# Shaping a two-helix interface against ZapA

The starting design was an 83-residue minibinder that laid its first two helices against a helical surface of ZapA, a cell division protein from Alcaligenaceae.

Target sequence: MSVFTDVCWRHWPKMCNCPPSEDEVERMKSDVFLLDRELQRENRRAREFAIALAALALGIFQHRERMMAAHGEDGVPEDLHRLGQQAKQAAELLDEPRNKDRVSELLKRIES

Starting binder: MTEEEQKVVMAILAFAYRNGDYELGSIGLSIALVAKSYEEFKRKVKKNLPKDYSYDKYPKESLEKNKEEFEAFKKLLEEDDDE

In silico complex, binder last:
Amino acid sequence: MSVFTDVCWRHWPKMCNCPPSEDEVERMKSDVFLLDRELQRENRRAREFAIALAALALGIFQHRERMMAAHGEDGVPEDLHRLGQQAKQAAELLDEPRNKDRVSELLKRIES
Amino acid sequence: MTEEEQKVVMAILAFAYRNGDYELGSIGLSIALVAKSYEEFKRKVKKNLPKDYSYDKYPKESLEKNKEEFEAFKKLLEEDDDE
């Protein structure tokens, strides 16, 4: 039931600015609490996916960097140059300072 | 995407990355950033992969060691008109 379904009996049927009843306030608090929990759950899910994608992007970029260090720029296939640049751009879009340690940890697990 | 769909997508991409398949990994990464469902992810990945793409190049040891990831990978490539 919506938080705003109750009407003021003192002013009915007219609209009014009376403060909500104690019961209305309690329902509002419950609705806000439930919506906040759902929003936090959705935010956590989105952050976990972004961390995983960032780890993958970082791994592809680092592979390109390792190949360049080992073989020089001319020794790296053109496809890997392109894929490495795309991964760098994705990692920059997903860059979140509070996630750095988790991204690094996840990438280490993927590579092992 | 649902949490379960996200897990499947990451299983596929991490498996590709661990086996050095950077083509699938990069294509999949780009699509995963914008796909709203696993079905959209699957359709777009298959559209952008070569027609003769297969997992035959993957080490058999890796396929056995990563059974869950391999099964998700196999479903993506081999499921056609079940929709």

Helix 1 of the binder ran from the target's Arg45 and Phe49, past Leu56, to Ile110 and Glu111. Helix 2 lay alongside it, reaching the target's His63, Leu83, Gln86 and Leu94.

The structures and binding effects described here may be plausible, but all are predictions and none was measured. Each variant was made from the current lead, the best design up to that point, and compared with it.

## The far end of helix 1 and the turn

The first variant combined R18G and E23G. The binder's Arg18 had rested against the target's Ile110, while Glu23 had no consistent partner. The predicted effect was negative, and no reliable binding pose emerged. Glycine offers no side chain for packing and tends to loosen helices, so either mutation could have contributed.

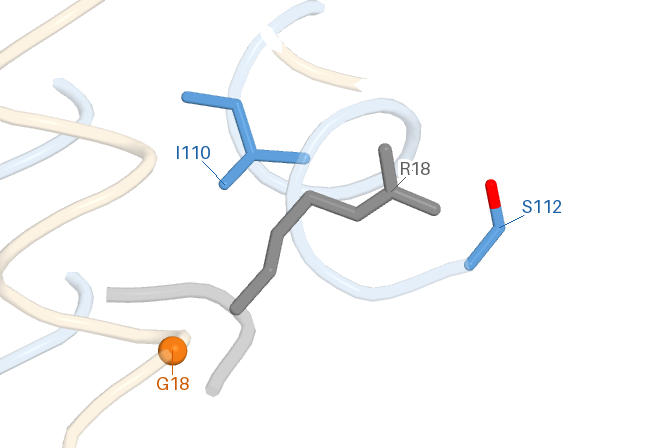
R18G, laid onto the earlier design's pose near the target's Ile110 and Ser112, with the old side chain gray, the new one orange and target residues blue. In every panel, a dashed line is a polar contact in that particular model; a bond that most other predictions lack is treated as absent in the text.

Next came Y17F, R18A and L33F. The binder's Tyr17 had lain among the target's Leu56, Gly59, Ile60, Leu107, Ile110 and Glu111, hydrogen-bonding to Glu111 and the Gly59 backbone. Arg18 had touched the target's Ile110, and Leu33 its Leu94. Together these had a negative predicted effect and left the pose uncertain. Phenylalanine lacks tyrosine's hydrogen-bonding hydroxyl, a possible cost, though the other mutations may have mattered too.

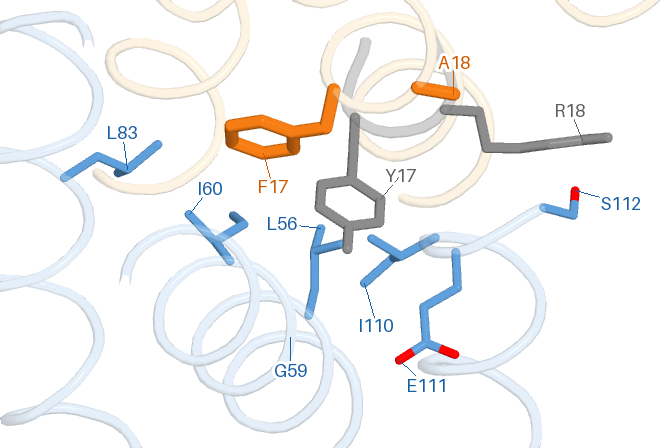
Y17F and R18A, with target residues including Leu56, Gly59, Ile110 and Glu111.

G20E and E23A changed the binder's turn and the start of helix 2, where neither original residue made steady contact with ZapA. The predicted effect was positive, and this variant became the current lead. Glu20 only grazed the target's His63, and Ala23 had no regular partner. Elsewhere, the binder's Ser30 gained a hydrogen bond to the target's Gln86, while Leu29 lost contact with its Ala57. Alanine may have steadied the helix, but neither mutation can be credited alone.

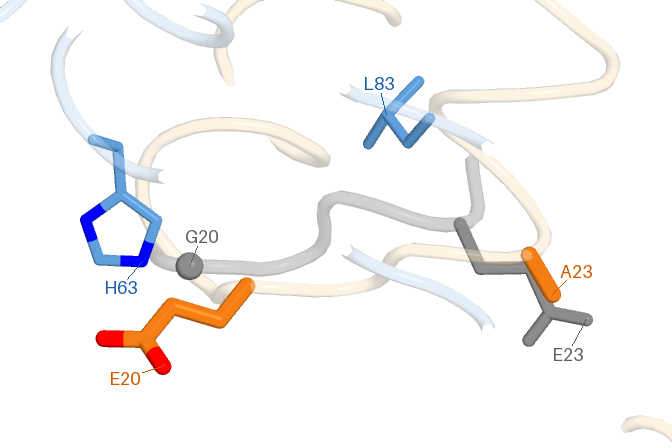
G20E and E23A beside the target's His63 and Leu83.

## Along helix 2

E20A and L29V altered the binder's Glu20, at the edge of the target's His63, and Leu29, which now leaned on the target's Ala87. The pair had a strongly negative predicted effect, with no dependable pose. Valine is shorter than leucine and less suited to a helix, which may have weakened the packing, although its role was not isolated.

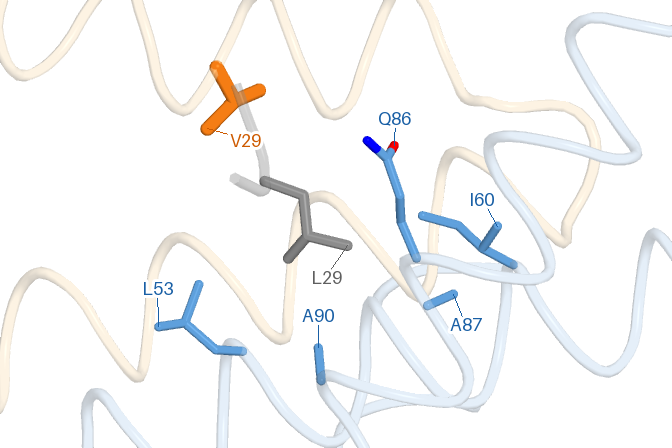
L29V, laid onto the earlier design's pose near the target's Leu53, Gln86 and Ala87.

G25L, L33M and V34K all fell on helix 2. Gly25 had only brushed the target's Leu83, Leu33 had met its Ala90 and Leu94, and Val34 had no steady contact. Here the predicted effect was large and positive, and all three mutations entered the current lead.

The new Leu25 nestled against the target's Leu56, Ile60 and Leu83. Met33 lightly touched the target's Leu53 and Ala90, and Lys34 found no lasting partner. The binder's Ala14 also gained contact with the target's Ile110, and Arg18 reached its Ser112 and the Arg109 backbone, though the Leu29–Ala87 and Ser30–Gln86 links were lost. Filling a hydrophobic gap with leucine is an attractive explanation, but it remains an inference because the mutations came together.

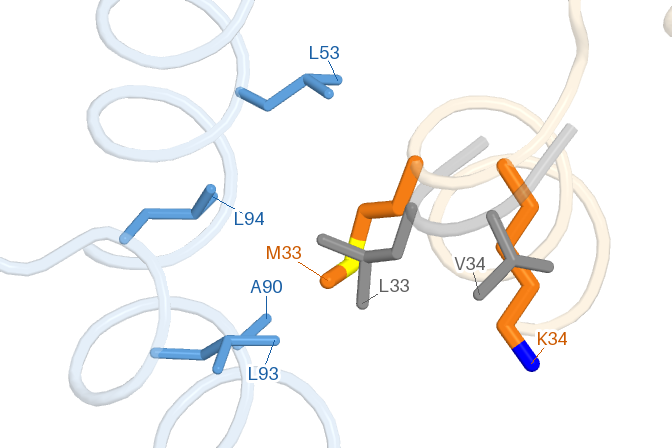
L33M and V34K near the target's Leu53, Ala90, Leu93 and Leu94.

## The middle of the interface and its edges

In another variant, T2Q accompanied L13W. The binder's Thr2 had skimmed the target's Arg45, and Leu13 had sat against its Leu56. The predicted effect was sharply negative. Trp13 still met Leu56, and Gln2 reached the target's Glu48, but contacts shifted along helix 1. The binder's Met1 and Met10 both lost the target's Phe49, while Tyr17 picked up its His63 and Arg66. The bulky tryptophan may have pushed the helix out of position.

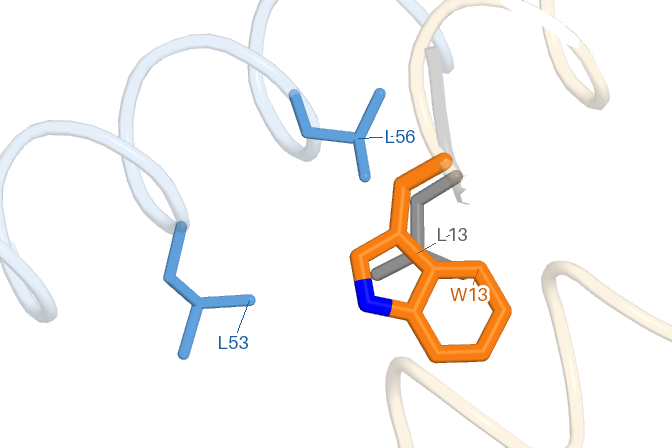
L13W beside the target's Leu53 and Leu56.

S26H replaced a binder serine that hydrogen-bonded to the target's Gln86. Its predicted effect was negative, even though histidine also bonded to Gln86. The contacts do not explain the drop, but a ring may fit less comfortably here than a small hydroxyl.

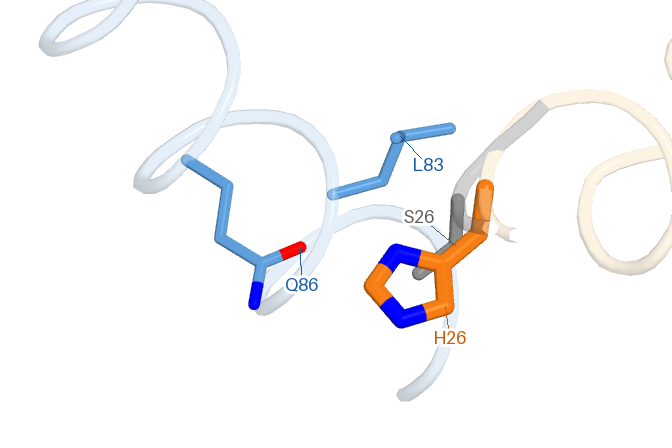
S26H with the target's Leu83 and Gln86.

E3D, R18M and M33F were spread across the binder. Glu3 had been in light contact with the target's Arg45, and Met33 with its Leu53 and Ala90. Arg18 had hydrogen-bonded to the backbone at the target's Arg109 and Ile110 and rested on Ser112. The combination had a large negative predicted effect, and no convincing pose was found. Methionine cannot reproduce arginine's hydrogen bonds, and a rigid ring at position 33 may have crowded the interface, but the causes cannot be separated.

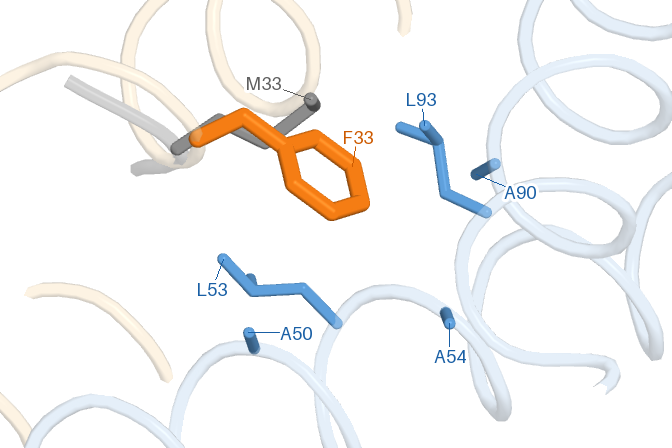
M33F among the target's Leu53, Ala54, Ala90 and Leu93.

L13R, on its own, changed the binder leucine that lay against the target's Leu56. The predicted effect was strongly negative, and the binder no longer had a well-defined placement. Arginine would put a charge against a nonpolar surface, probably without a partner to compensate for the water it had to shed.

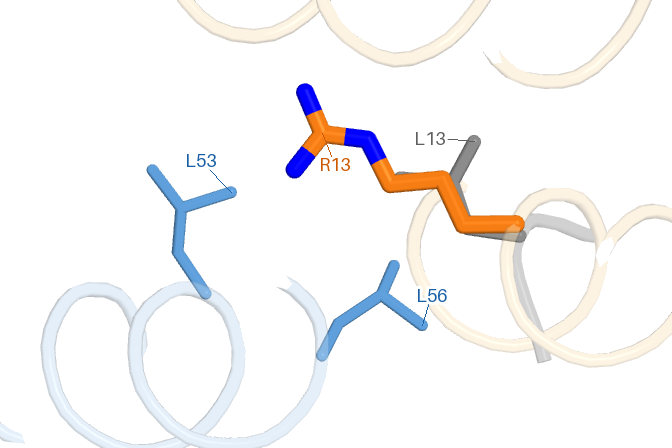
L13R next to the target's Leu53 and Leu56.

## An outlying loop and the face of helix 1

Y53F removed the hydroxyl from a binder loop tyrosine that had no steady contact with ZapA. A positive predicted effect made this variant the current lead. The binder's Phe53 made no consistent contact either, so the interface offers no explanation. The mutation may have acted through the binder's own fold.

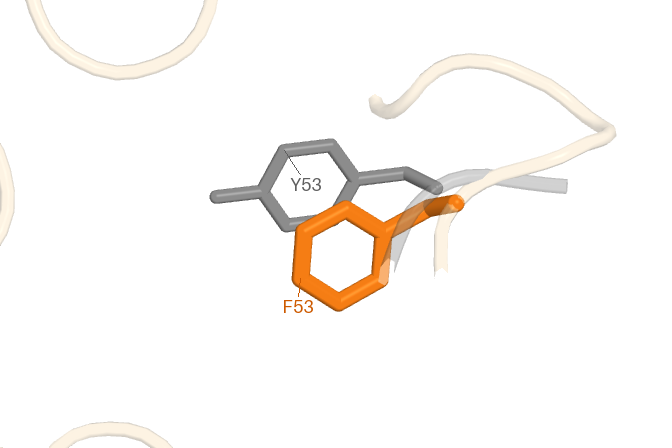
Y53F in the binder, with no target residue near enough to be drawn.

V9W enlarged a binder residue that sat against the target's Phe49. For this variant, the predicted effect was negative. Trp9 kept that contact, and the binder's Leu29 and Ala32 gained the target's Ala87 and Phe49, respectively, but Ala14 lost its Ile110. The larger ring may have tilted the binder, trading one contact for others.

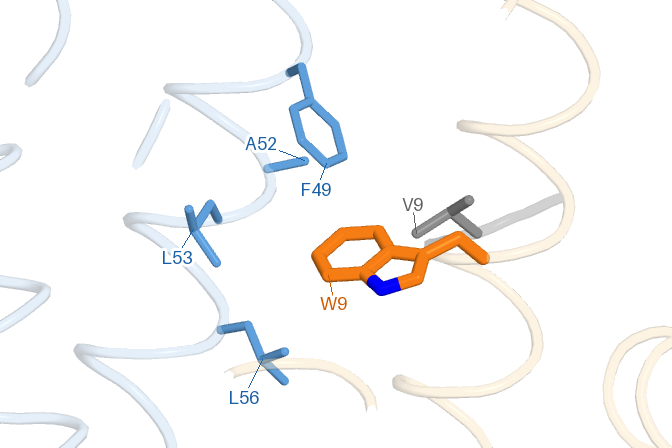
V9W with the target's Phe49, Ala52, Leu53 and Leu56.

L13I, S26D and S30D involved both helices. Leu13 had met the target's Leu56, Ser26 had hydrogen-bonded to its Gln86, and Ser30 had grazed that same glutamine. The predicted effect was heavily negative, with no trustworthy pose. The two aspartates may have been costly to bury, and isoleucine's branching near the backbone may have fitted poorly despite its resemblance to leucine.

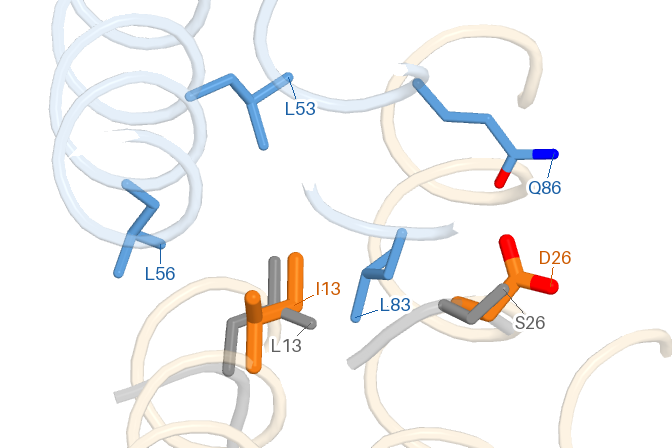
S26D and L13I near the target's Leu53, Leu56, Leu83 and Gln86.

Y17V swapped out the binder tyrosine that spanned the target's Leu56, Gly59, Ile60, Ile110 and Glu111 and hydrogen-bonded to the Gly59 backbone. This single mutation had a large negative predicted effect. Valine managed only a glancing contact with Leu56. Helix 2 gained some packing, but the binder's Gln6 and Arg18 lost hydrogen bonds to the target's backbone, and Ala14 lost its Ile110. Tyrosine's reach and hydroxyl apparently helped seat the whole of helix 1.

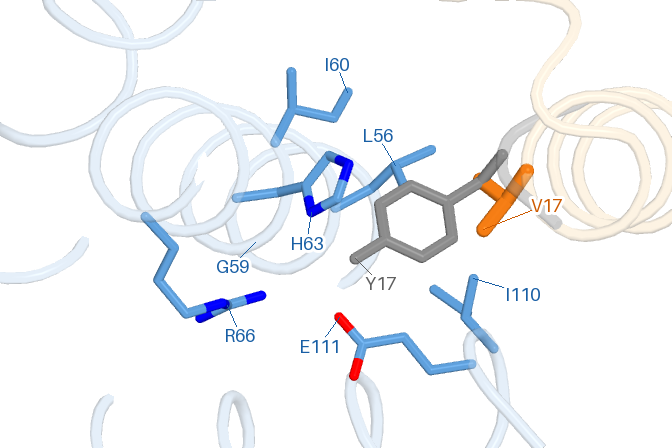
Y17V among target residues including Leu56, Gly59, Ile60, Ile110 and Glu111.

## Polar positions around the rim

E3L and Q6K changed the start of helix 1. Glu3 had brushed the target's Arg45, while Gln6 had bonded to that arginine's backbone and rested on the target's Phe49. The predicted effect proved strongly negative. Lys6 kept the Phe49 contact without the hydrogen bond, Leu3 had no steady partner, and the binder's Ala14 lost the target's Ile110. Removing an acid and adding a base near Arg45 may have created repulsion.

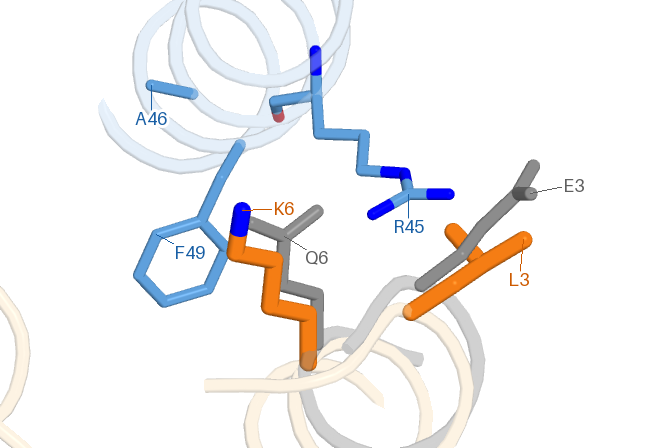
Q6K and E3L beside the target's Arg45, Ala46 and Phe49.

Q6M changed the same glutamine and came with M33L, replacing a methionine that now lay against the target's Ala90. The predicted effect was about neutral, so the current lead stayed. Met6 packed against the target's Arg45 and Phe49, and Leu33 met its Leu94. The Gln6 hydrogen bond therefore seemed dispensable, at least with these nonpolar contacts in its place.

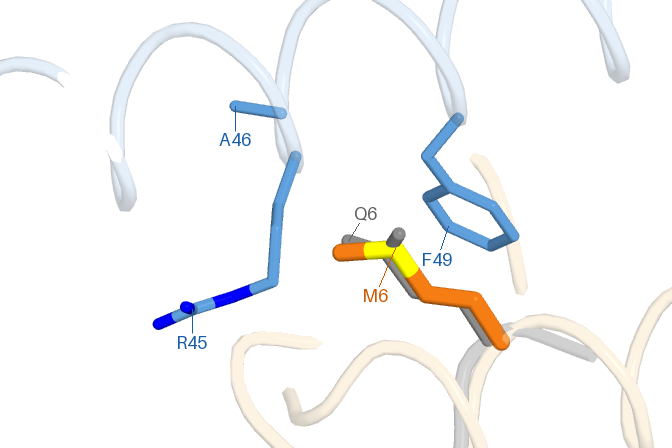
Q6M near the target's Arg45, Ala46 and Phe49.

E20K reversed the charge of the binder residue that grazed the target's His63. Its predicted effect was negligible, and Glu20 was retained. Lysine made fuller contact with His63 to no evident benefit, suggesting that the sign of the charge mattered little here.

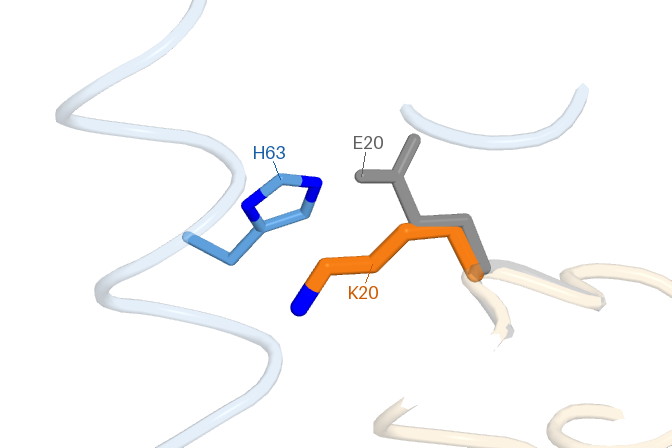
E20K beside the target's His63.

S26I replaced the binder serine whose hydrogen bonds to the target's Gln86 involved both side chain and backbone. The predicted effect was large and negative, and the pose became unreliable. Isoleucine adds bulk and has no hydrogen-bonding group on its side chain. Since histidine kept a bond here at a smaller cost, both size and polarity probably mattered.

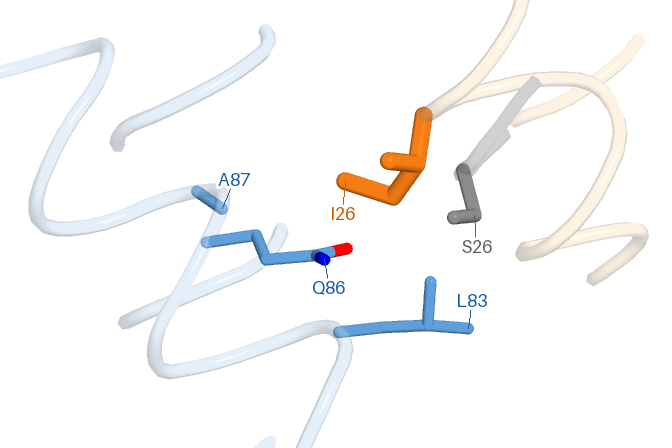
S26I with the target's Leu83, Gln86 and Ala87.

## What this ZapA surface asks of a binder

The best design overall was the Y53F variant, which also carried G20E, E23A, G25L, L33M and V34K. Its interface was modelled with confidence, and its predicted binding was far better than that of the starting design.

Final binder: MTEEEQKVVMAILAFAYRNEDYALLSIGLSIAMKAKSYEEFKRKVKKNLPKDFSYDKYPKESLEKNKEEFEAFKKLLEEDDDE

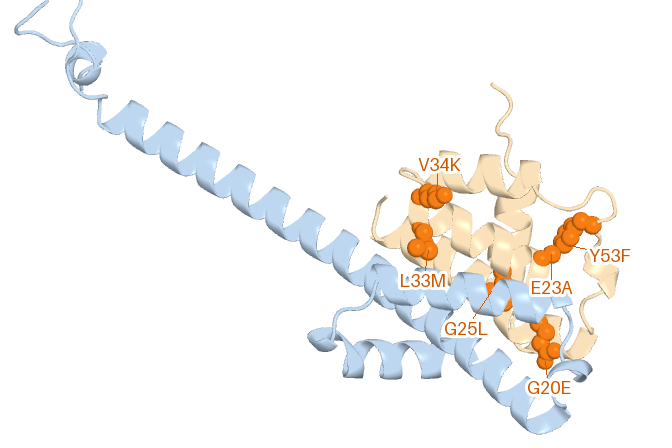
The final complex, with the target pale blue, the binder pale orange and side chains that differ from the start as orange spheres.

The predictions favor a close-fitting hydrophobic center, with binder leucines at positions 13 and 25 against the target's Leu56, Ile60 and Leu83. Tyrosine suits position 17, where it can bridge to the target's Ile110 and bond to its Gly59 backbone. Position 26 favors small, polar serine facing the target's Gln86. Arg18, bonding to the target's backbone at Arg109 and Ile110, also looks worth keeping, though it was never changed alone.

Around that center, the binder's Val9 and Met10 covered the target's Phe49, and Tyr22 bonded to its His63. There appears to be some freedom at the edges: glutamine or methionine at binder position 6, glutamate or lysine at 20, and methionine or leucine at 33.

The predictions argue against arginine at binder position 13, a short side chain at 17, and extra bulk at 9 or 26. Less certainly, because other mutations came with them, they discourage tryptophan at 13, phenylalanine at 33, aspartates facing the target's Gln86 and added positive charge near its Arg45.